The surface this binder covers is a mostly helical face of the target with a few loop residues at its edges, where acidic, neutral polar and greasy side chains sit close together. The target is an exosome protein from the TACK group of archaea, and the chain modelled may be a single domain of it.

Target sequence: MGNKTEVTIDVIIHATEDMVKFQETFEDVFLITPEEFSVQIVSGHYDNPISIMTTKIVKEQAMNFVNTITSMMSKEQMDVIISNLDSMIDNSTLYLRISKQDFVENKITFQEKNAIKIKIYTPIYSKKNTIKAFTDLLKKSI

The binder is a nanobody, a single antibody domain that reaches its target mainly through three loops, CDR1, CDR2 and CDR3.

Starting binder sequence: DVQLQESGGGLVQAGGSLRLSCAASGSISDFDMMGWWRQAPGKEREFVARILRSGITELADSVKGRFTISIDSAENTLALQMNRLKPEDTAVYYCFAIISGKYWGQGTQVTVSS

Predicted starting complex, target first:
């Protein structure tokens, strides 16, 4: 199961934010190097540049990411995910959004706005088996 | 703030073993993870091994099968058992921890002679 897990990470970095802090956290905490990200710079509001950092990691590295992020969650945060898995999963993909501000301080907080977007894909062909598979995936790290 | 202190470094011949220890001022059971990084002269620091709160471990490919990481809850220490050491393992080894921030020890020198 973990051998086919894929993780996609998308981070929008505004001109007032420090990309190096995000890169350091991804590398020091999640073992994802800056070179593993694609960075696209686009014009933002009032021509302020924004950077879009994107990566897709697979196999052992994807499982390491899942194990790491769940180890940084409280029991209460984990209970929230598990209780709401049905609404957080679409097409064998679990969608997580976490605070950018807390992330660079090595803390995981669920947040809808100004968030890092995380997609965790595991190829499962039925909805019941999908919820069980993600439950097992998340509890394996606890 | 959390204080980390490494010990157990030294000089060893190739093929030998060393056991590094890292003492922490706070309870290790409260940490999200602990681990080891190393830095050889003139090189970037590199990941060696870590252990997550869940007990799951991860080791760098270059040390898999030779190094083992563990926590001694009674002694409140992190340990790195290093077997079949090679000259390429020569570096300063740093303990690190994550608990609402990153914390590093001062390092312990490991030198492996041929």
């Amino acid at each position: 199961m973990g051998n086919k897990t894929e993780v996609t990470i998308d981070v929008i970095i505004h001109a007032t934010e420090d990309m190096v802090k995000f890169q350091e956290t991804f590398e020091d905490v999640f073992l994802i190097t800056p070179e593993e990200f694609s960075v696209q710079i686009v014009s933002g509001h009032y021509d302020n540049p924004i950077s879009i950092m994107t990566t897709k990691i697979v196999k052992e590295q994807a499982m390491n990411f899942v194990n790491t992020i769940t180890s940084m969650m409280s029991k209460e945060q984990m209970d929230v995910i598990i209780s709401n898995l049905d609404s957080m999963i679409d097409n064998s993909t679990l969608y997580l959004r976490i605070s950018k501000q807390d992330f660079v301080e090595n803390k995981i907080t669920f947040q809808e706005k100004n968030a890092i977007k995380i997609k965790i894909y595991t190829p499962i062909y039925s909805k019941k088996n999908t919820i069980k598979a993600f439950t097992d995936l998340l509890k394996k790290s606890i | 703030d959390v204080q980390l202190q490494e010990s157990g470094g030294g000089l060893v011949q190739a093929g030998g073993s060393l056991r590094l220890s890292c003492a922490a001022s706070g309870s290790i059971s409260d940490f999200d993870m602990m681990g080891w990084w190393r830095q050889a002269p003139g090189k970037e620091r590199e990941f060696v091994a870590r252990i997550l709160r869940s007990g799951i471990t991860e080791l760098a490919d270059s040390v898999k099968g030779r190094f083992t990481i563990s926590i001694d809850s009674a002694e409140n220490t992190l340990a790195l058992q290093m077997n079949r050491l090679k000259p390429e393992d020569t570096a300063v080894y740093y303990c690190f921890a994550i608990i609402s921030g990153k914390y590093w020890g001062q390092g312990t020198q490991v030198t492996v002679s041929s």

Residues are numbered sequentially along each chain as shown, not by an antibody scheme. Structures and outcomes alike are computed estimates, and only experiments could confirm them.

In the starting model, CDR2 lies along a polar stretch of the target. Binder L52 and I56 pack on target N67, E58 hydrogen-bonds to N64, R53 reaches the backbone of S71, and S54 meets S141 and I142. R50 bonds to T68 and the backbone of V29. From CDR1, D32 and M33 rest on target M72. In CDR3, I98 packs on V29 and N106, while K102 forms a salt bridge with D28. Framework residues help too: W37 and F47 pack on L31, R45 pairs with D28, and K64 pairs with E60. This design is the first running best.

Candidate 1: R53M

The swap replaces a charged CDR2 arginine with methionine, and predicted affinity decreases sharply. In the running best, the R53 side chain hydrogen-bonds to the backbone of target S71. The model of the M53 version is too uncertain to give reliable contacts. A likely reason for the loss is that methionine, greasy and uncharged, cannot make that hydrogen bond. R53 stays.

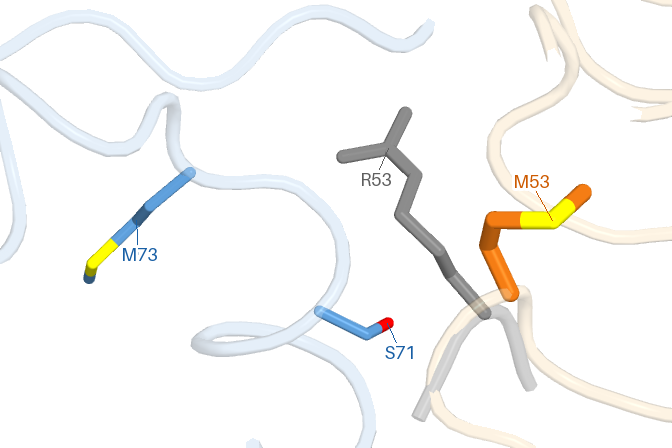
Close-up of R53M with target S71 and M73; the old side chain is gray, the new one orange and the target's residues blue. The close-ups each come from a single predicted structure, whose polar contacts are dashed; only those that persist from model to model count as bonds in the text.

Candidate 2: E58R

Here a CDR2 glutamate becomes arginine, reversing its charge. The swap is predicted to be strongly deleterious. E58 packs on target N64 and hydrogen-bonds to it in the running best, but no dependable placement emerges for R58. Arginine is longer and carries the opposite charge, so it probably does not replace glutamate well beside N64. E58 stays for now.

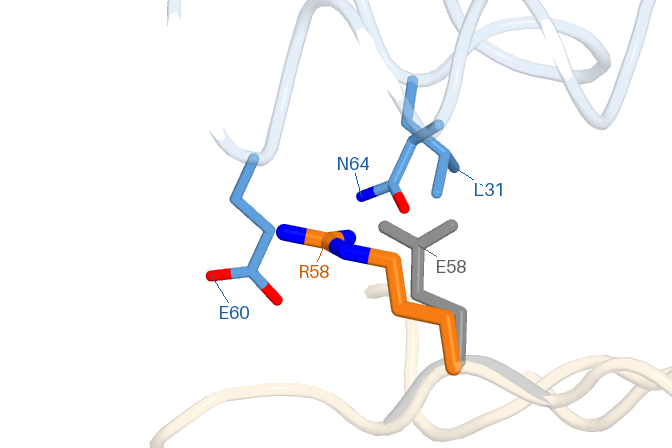
Close-up of E58R, laid onto the earlier design's pose, with target L31, E60 and N64.

Candidate 3: S100T/G101R

Two neighbours in CDR3 change together, and the modelled interface deteriorates badly. Before the swaps, both residues make only slight contact with the target, S100 near E105 and G101 near E105 and N106. Afterwards the pose is unreliable. Both new side chains are larger, most of all the arginine that replaces glycine, so crowding is a reasonable suspicion. The pair was not separated, so neither swap can be blamed alone. Both are dropped.

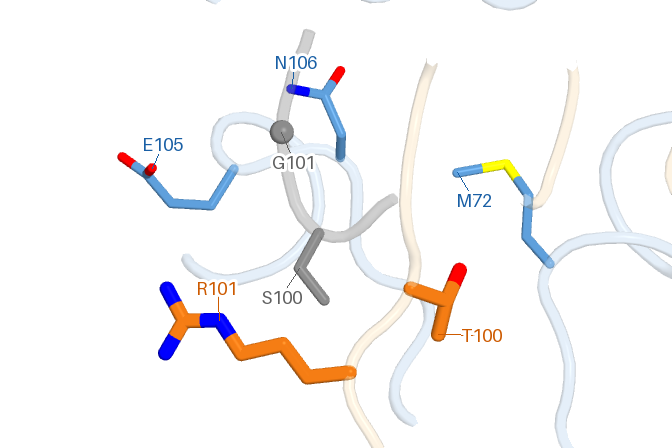
Close-up of S100T/G101R, laid onto the earlier design's pose, with target M72, E105 and N106.

Candidate 4: S54A

Serine 54, in CDR2, loses its hydroxyl group and becomes alanine. The modelled interaction gets much weaker. S54 hydrogen-bonds to the backbone of target S141 and packs on S141 and I142. Alanine is close in size but cannot make a side-chain hydrogen bond, which may account for the drop. The new model is not settled enough to show what A54 touches. S54 remains in the running best.

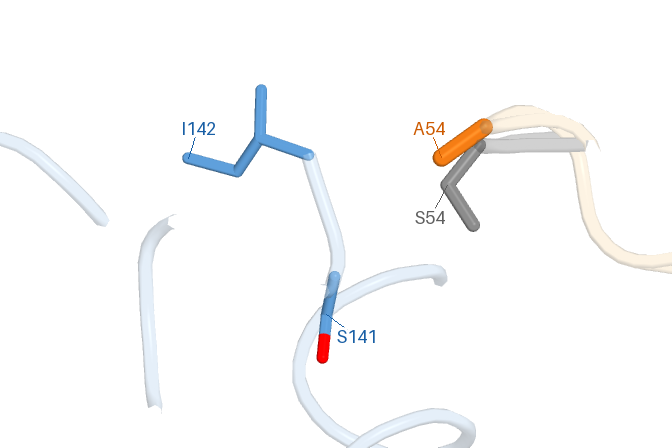
Close-up of S54A, laid onto the earlier design's pose, with target S141 and I142.

Candidate 5: M33L/E58A

One swap falls in CDR1 and the other in CDR2. Together they are predicted to be strongly deleterious. M33 packs on target V29 and M72, while E58 both packs on and hydrogen-bonds to N64. The contacts of L33 and A58 cannot be read with confidence. Leucine keeps position 33 greasy, whereas alanine removes the polar group at 58, so the second change looks the more costly. That is only an inference while the two travel together. Neither is kept.

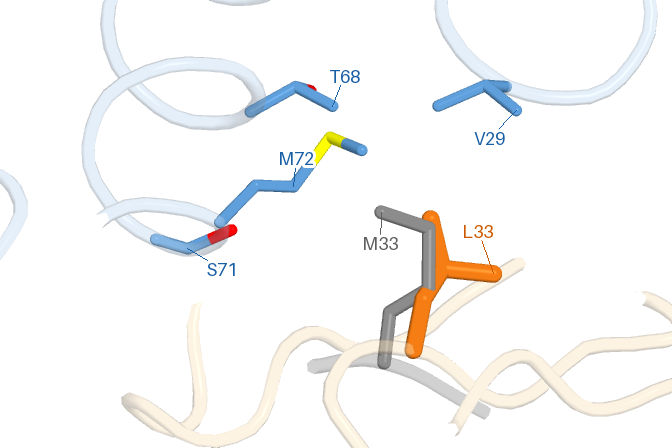
Close-up of the M33L part of M33L/E58A, with target V29, T68, S71 and M72.

Candidate 6: L52Q

This CDR2 swap trades a greasy leucine for a polar glutamine of similar size, and predicted affinity falls by a large margin. L52 packs on target N67 and S71. Those neighbours are polar, so glutamine might look at home, yet the model finds no trustworthy pose for it. One plausible cause is the loss of a greasy side chain that is better buried than a polar one. L52 stays.

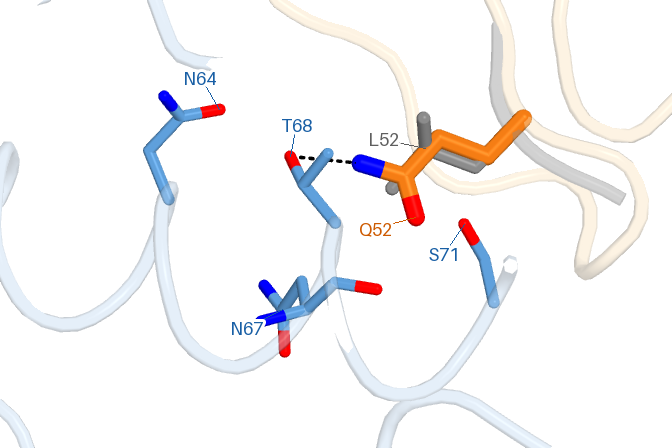
Close-up of L52Q with target N64, N67, T68 and S71.

Candidate 7: E58Q

Glutamine replaces glutamate at position 58, keeping nearly the same shape but removing the charge. Predicted affinity increases clearly. Q58 still packs on target N64, although the hydrogen bond that E58 made there is no longer seen. The contact list alone therefore does not explain the gain. A neutral, polar side chain may simply suit the neutral amide of N64 better than a charged one. Q58 is carried forward in the new running best.

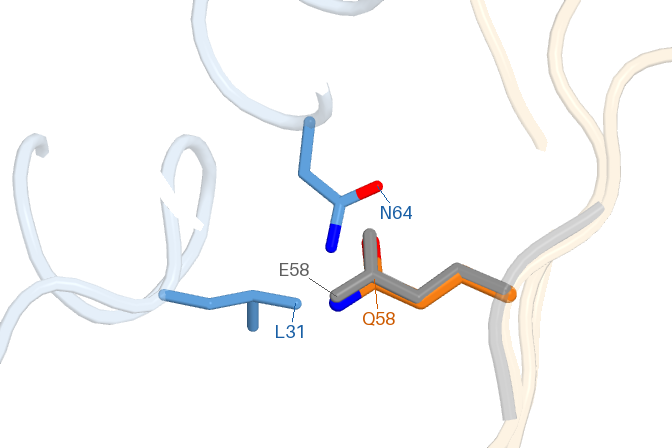
Close-up of E58Q with target L31 and N64.

Candidate 8: D30S/Q58E

D30S removes a charge in CDR1, while Q58E restores the original glutamate in CDR2. The modelled interface deteriorates, though less drastically than in the large losses above. Residue 30 has no steady target contact before or after. E58 regains its hydrogen bond to target N64, and L52 packs on S71, but framework W37 loses its packing on E27. The result agrees with the preference for glutamine at 58, without excluding a share for D30S. The running best keeps D30 and Q58.

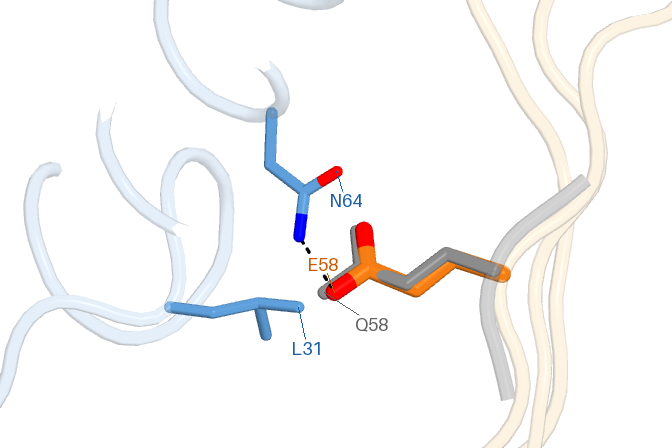
Close-up of the Q58E part of D30S/Q58E, with target L31 and N64.

Candidate 9: I56M

One greasy CDR2 side chain replaces another, and the swap is predicted to be about neutral. I56 packs on target N67; M56 keeps that contact and adds K140. Elsewhere, L52 packs on S71, F96 on D28 and I98 on N106. These additional contacts bring no clear predicted benefit, a reminder that a longer contact list need not mean stronger binding. Since both residues are greasy, the position may tolerate either. I56 is retained.

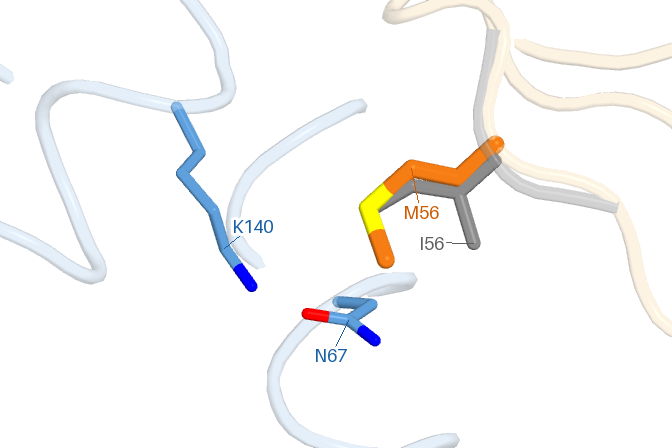
Close-up of I56M with target N67 and K140.

Candidate 10: M33L

The CDR1 swap seen earlier beside E58A now stands alone, on a design that carries Q58. The modelled interaction gets stronger, by a clear step. M33 packs on target M72, while L33 makes only light contact with V29 and T68. The contacts thus give no reason for the gain. What can be said is that leucine keeps the position greasy. The result also makes E58A the likelier culprit in the earlier pair, though the background there was different. L33 joins Q58 in the running best.

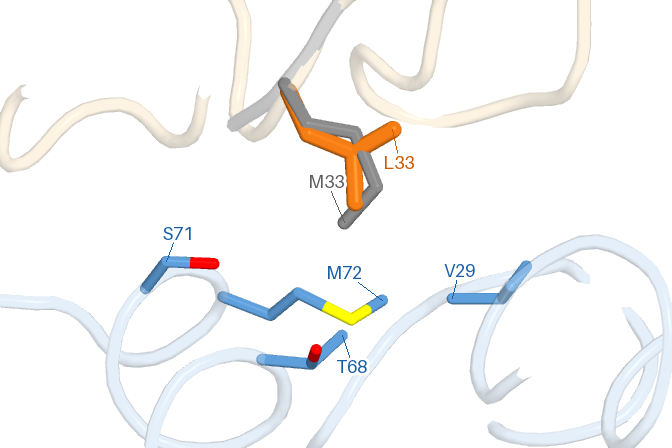
Close-up of M33L with target V29, T68, S71 and M72.

Candidate 11: D32N/S54D

A negative charge leaves CDR1 at position 32, and another arrives in CDR2 at position 54. Predicted affinity increases plainly. N32 still packs on target M72, as D32 did. S54 packed on S141, and D54 now packs on both K140 and S141. The acid beside a basic lysine offers a plausible reason for part of the gain. R53 also bonds to the backbone of M73 and Q58 to the backbone of N64, while K102 shifts its packing from D28 to N106. The two swaps were not tested apart, so they share the credit. Both are carried forward.

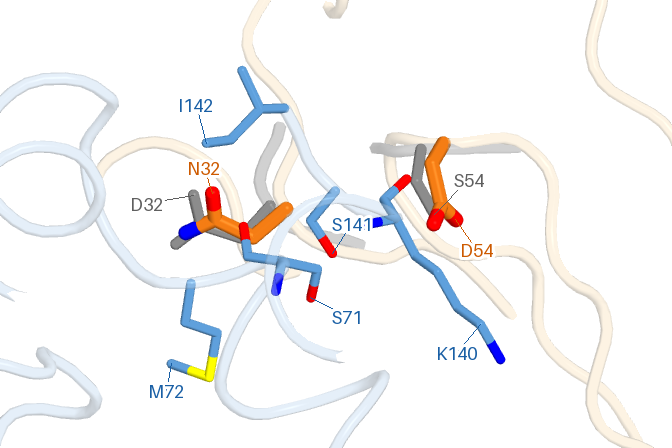
Close-up of D32N/S54D with target S71, M72, K140, S141 and I142.

Candidate 12: D54S/Q58E

Both CDR2 positions return to their starting residues, while L33 and N32 remain. Predicted affinity drops heavily. D54 packs on target K140 and S141, but S54 now has no steady contact. E58 hydrogen-bonds to the side chain of N64, where Q58 had bonded to its backbone. Losing the acid near K140 may contribute, and so may restoring the charge at 58; the pair cannot divide the blame. D54 and Q58 stay.

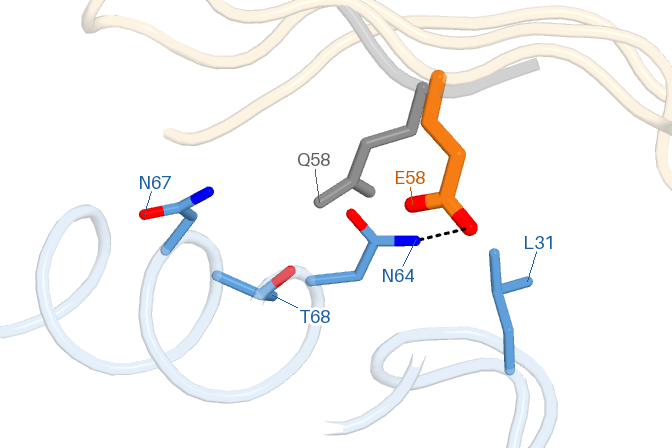
Close-up of the Q58E part of D54S/Q58E, with target L31, N64, N67 and T68.

Candidate 13: N32P/K102V

Proline enters CDR1 and valine replaces a CDR3 lysine. The combination is predicted to be highly deleterious. P32 still packs on target M72, so that contact is not what is missing. K102 had a salt bridge with D28 and packed on N106; V102 only grazes N106. W37 also loses its packing on E27 and D28, and Q58 its bond to the backbone of N64. Valine has no charge to pair with D28, which probably hurts, but a part for proline cannot be excluded. N32 and K102 remain.

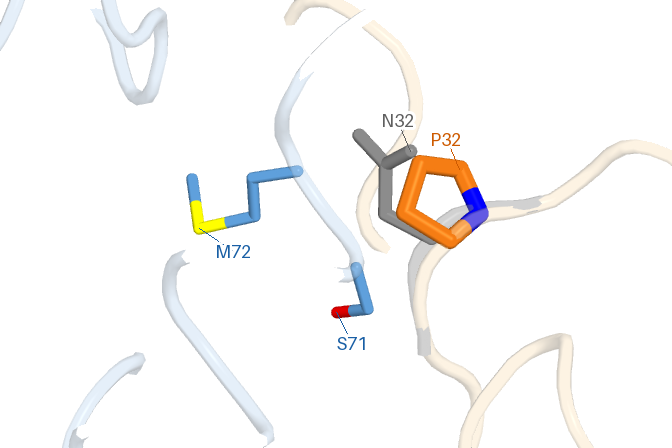
Close-up of the N32P part of N32P/K102V, with target S71 and M72.

Candidate 14: L33Y/R50N

A large aromatic residue replaces L33 in CDR1, and a shorter, neutral one replaces R50 in CDR2. The modelled interface deteriorates severely. Y33 gains much: its side chain bonds to the backbone of target D28 and V29, and it packs on V29 and T68. R50, however, had bonded to T68 and the backbone of V29 and packed on L31, and N50 holds none of this. The shorter side chain may be unable to span the same region. Whether Y33 would help or harm by itself is left open. L33 and R50 stay.

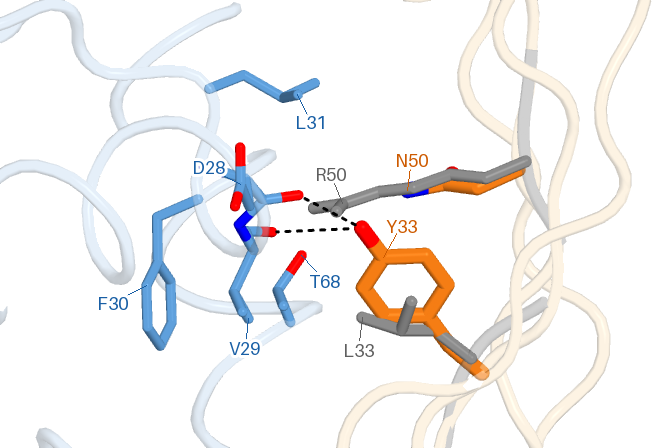
Close-up of L33Y/R50N with target D28, V29, F30, L31 and T68.

Candidate 15: L52F

Phenylalanine takes the place of leucine in CDR2, and predicted affinity is essentially unchanged. L52 packs on target N67 and S71; F52 packs on T68, S71 and M72. D54 gains a hydrogen bond to S71, but R53 loses its bonds to the backbone of S71 and M73, and N32 leaves M72. These gains and losses may roughly cancel. Unlike glutamine, phenylalanine keeps position 52 greasy. L52 is retained.

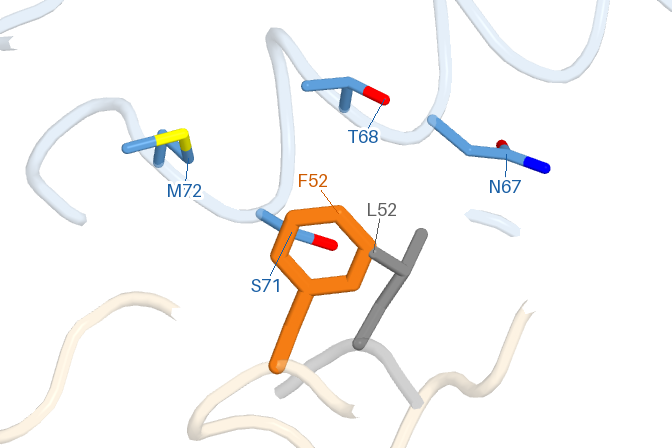
Close-up of L52F with target N67, T68, S71 and M72.

Candidate 16: L33T

Threonine, smaller and more polar, replaces leucine in CDR1. The modelled interaction becomes far weaker. L33 touches target V29 and T68 only lightly, and T33 has no steady contact at all. Q58 also loses its bond to the backbone of N64, and F96 its packing on D28, while K102 packs on D28 again. Less greasy surface at 33 is a plausible cause. L33 stays.

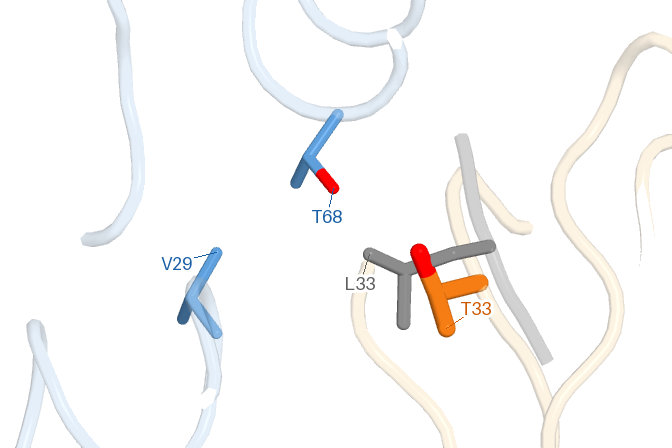
Close-up of L33T with target V29 and T68.

The overall best

The best design overall is candidate 11, which carries D32N/M33L/S54D/E58Q. Its predicted affinity is far higher than that of the starting binder, and its modelled interface is confident.

Final binder sequence: DVQLQESGGGLVQAGGSLRLSCAASGSISDFNLMGWWRQAPGKEREFVARILRDGITQLADSVKGRFTISIDSAENTLALQMNRLKPEDTAVYYCFAIISGKYWGQGTQVTVSS

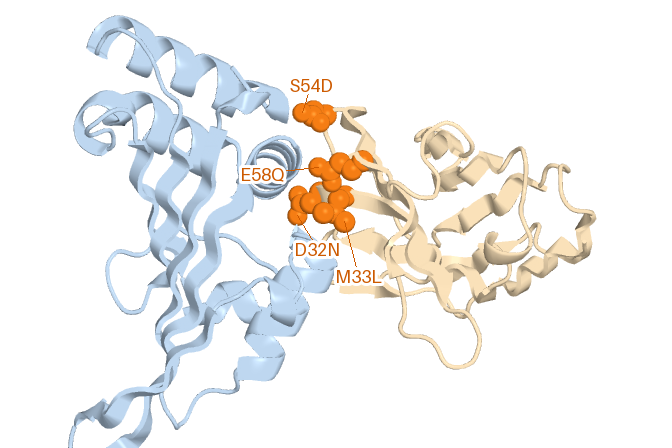
The whole final complex, with the target pale blue, the binder pale orange and the side chains that differ from the start shown as orange spheres.

What this target wants from a binder

The predictions favor a CDR2 that mixes polar and greasy side chains along the target's N64 to S71 stretch. Position 58 wants a neutral polar residue beside N64: glutamine is favored over glutamate, and arginine does badly. Alanine also fared poorly, though only alongside M33L. Position 52 should be greasy, with leucine and phenylalanine about equal and glutamine unfavorable. Position 56 accepts isoleucine or methionine. At 53, arginine is worth keeping for its bonds to the target backbone, since methionine is predicted to cost a great deal.

Near target K140 and S141, position 54 should keep a polar group. Serine is far better than alanine, and aspartate looks better still, although it was only ever swapped together with another position. Position 33 favors leucine over methionine and disfavors threonine; tyrosine remains unresolved. Asparagine at 32 belongs to the best design, but its own share is unknown.

Around target D28, V29 and T68, the safest course is to keep R50 and K102, whose long, positively charged side chains make contacts that their replacements lost. Both were changed only in pairs, so the cost of each alone is uncertain. The same caution covers S100 and G101, where adding bulk is best avoided. Above all, the predictions advise against giving up charge or polarity where it meets a partner, and against putting polar groups where the binder relies on greasy ones.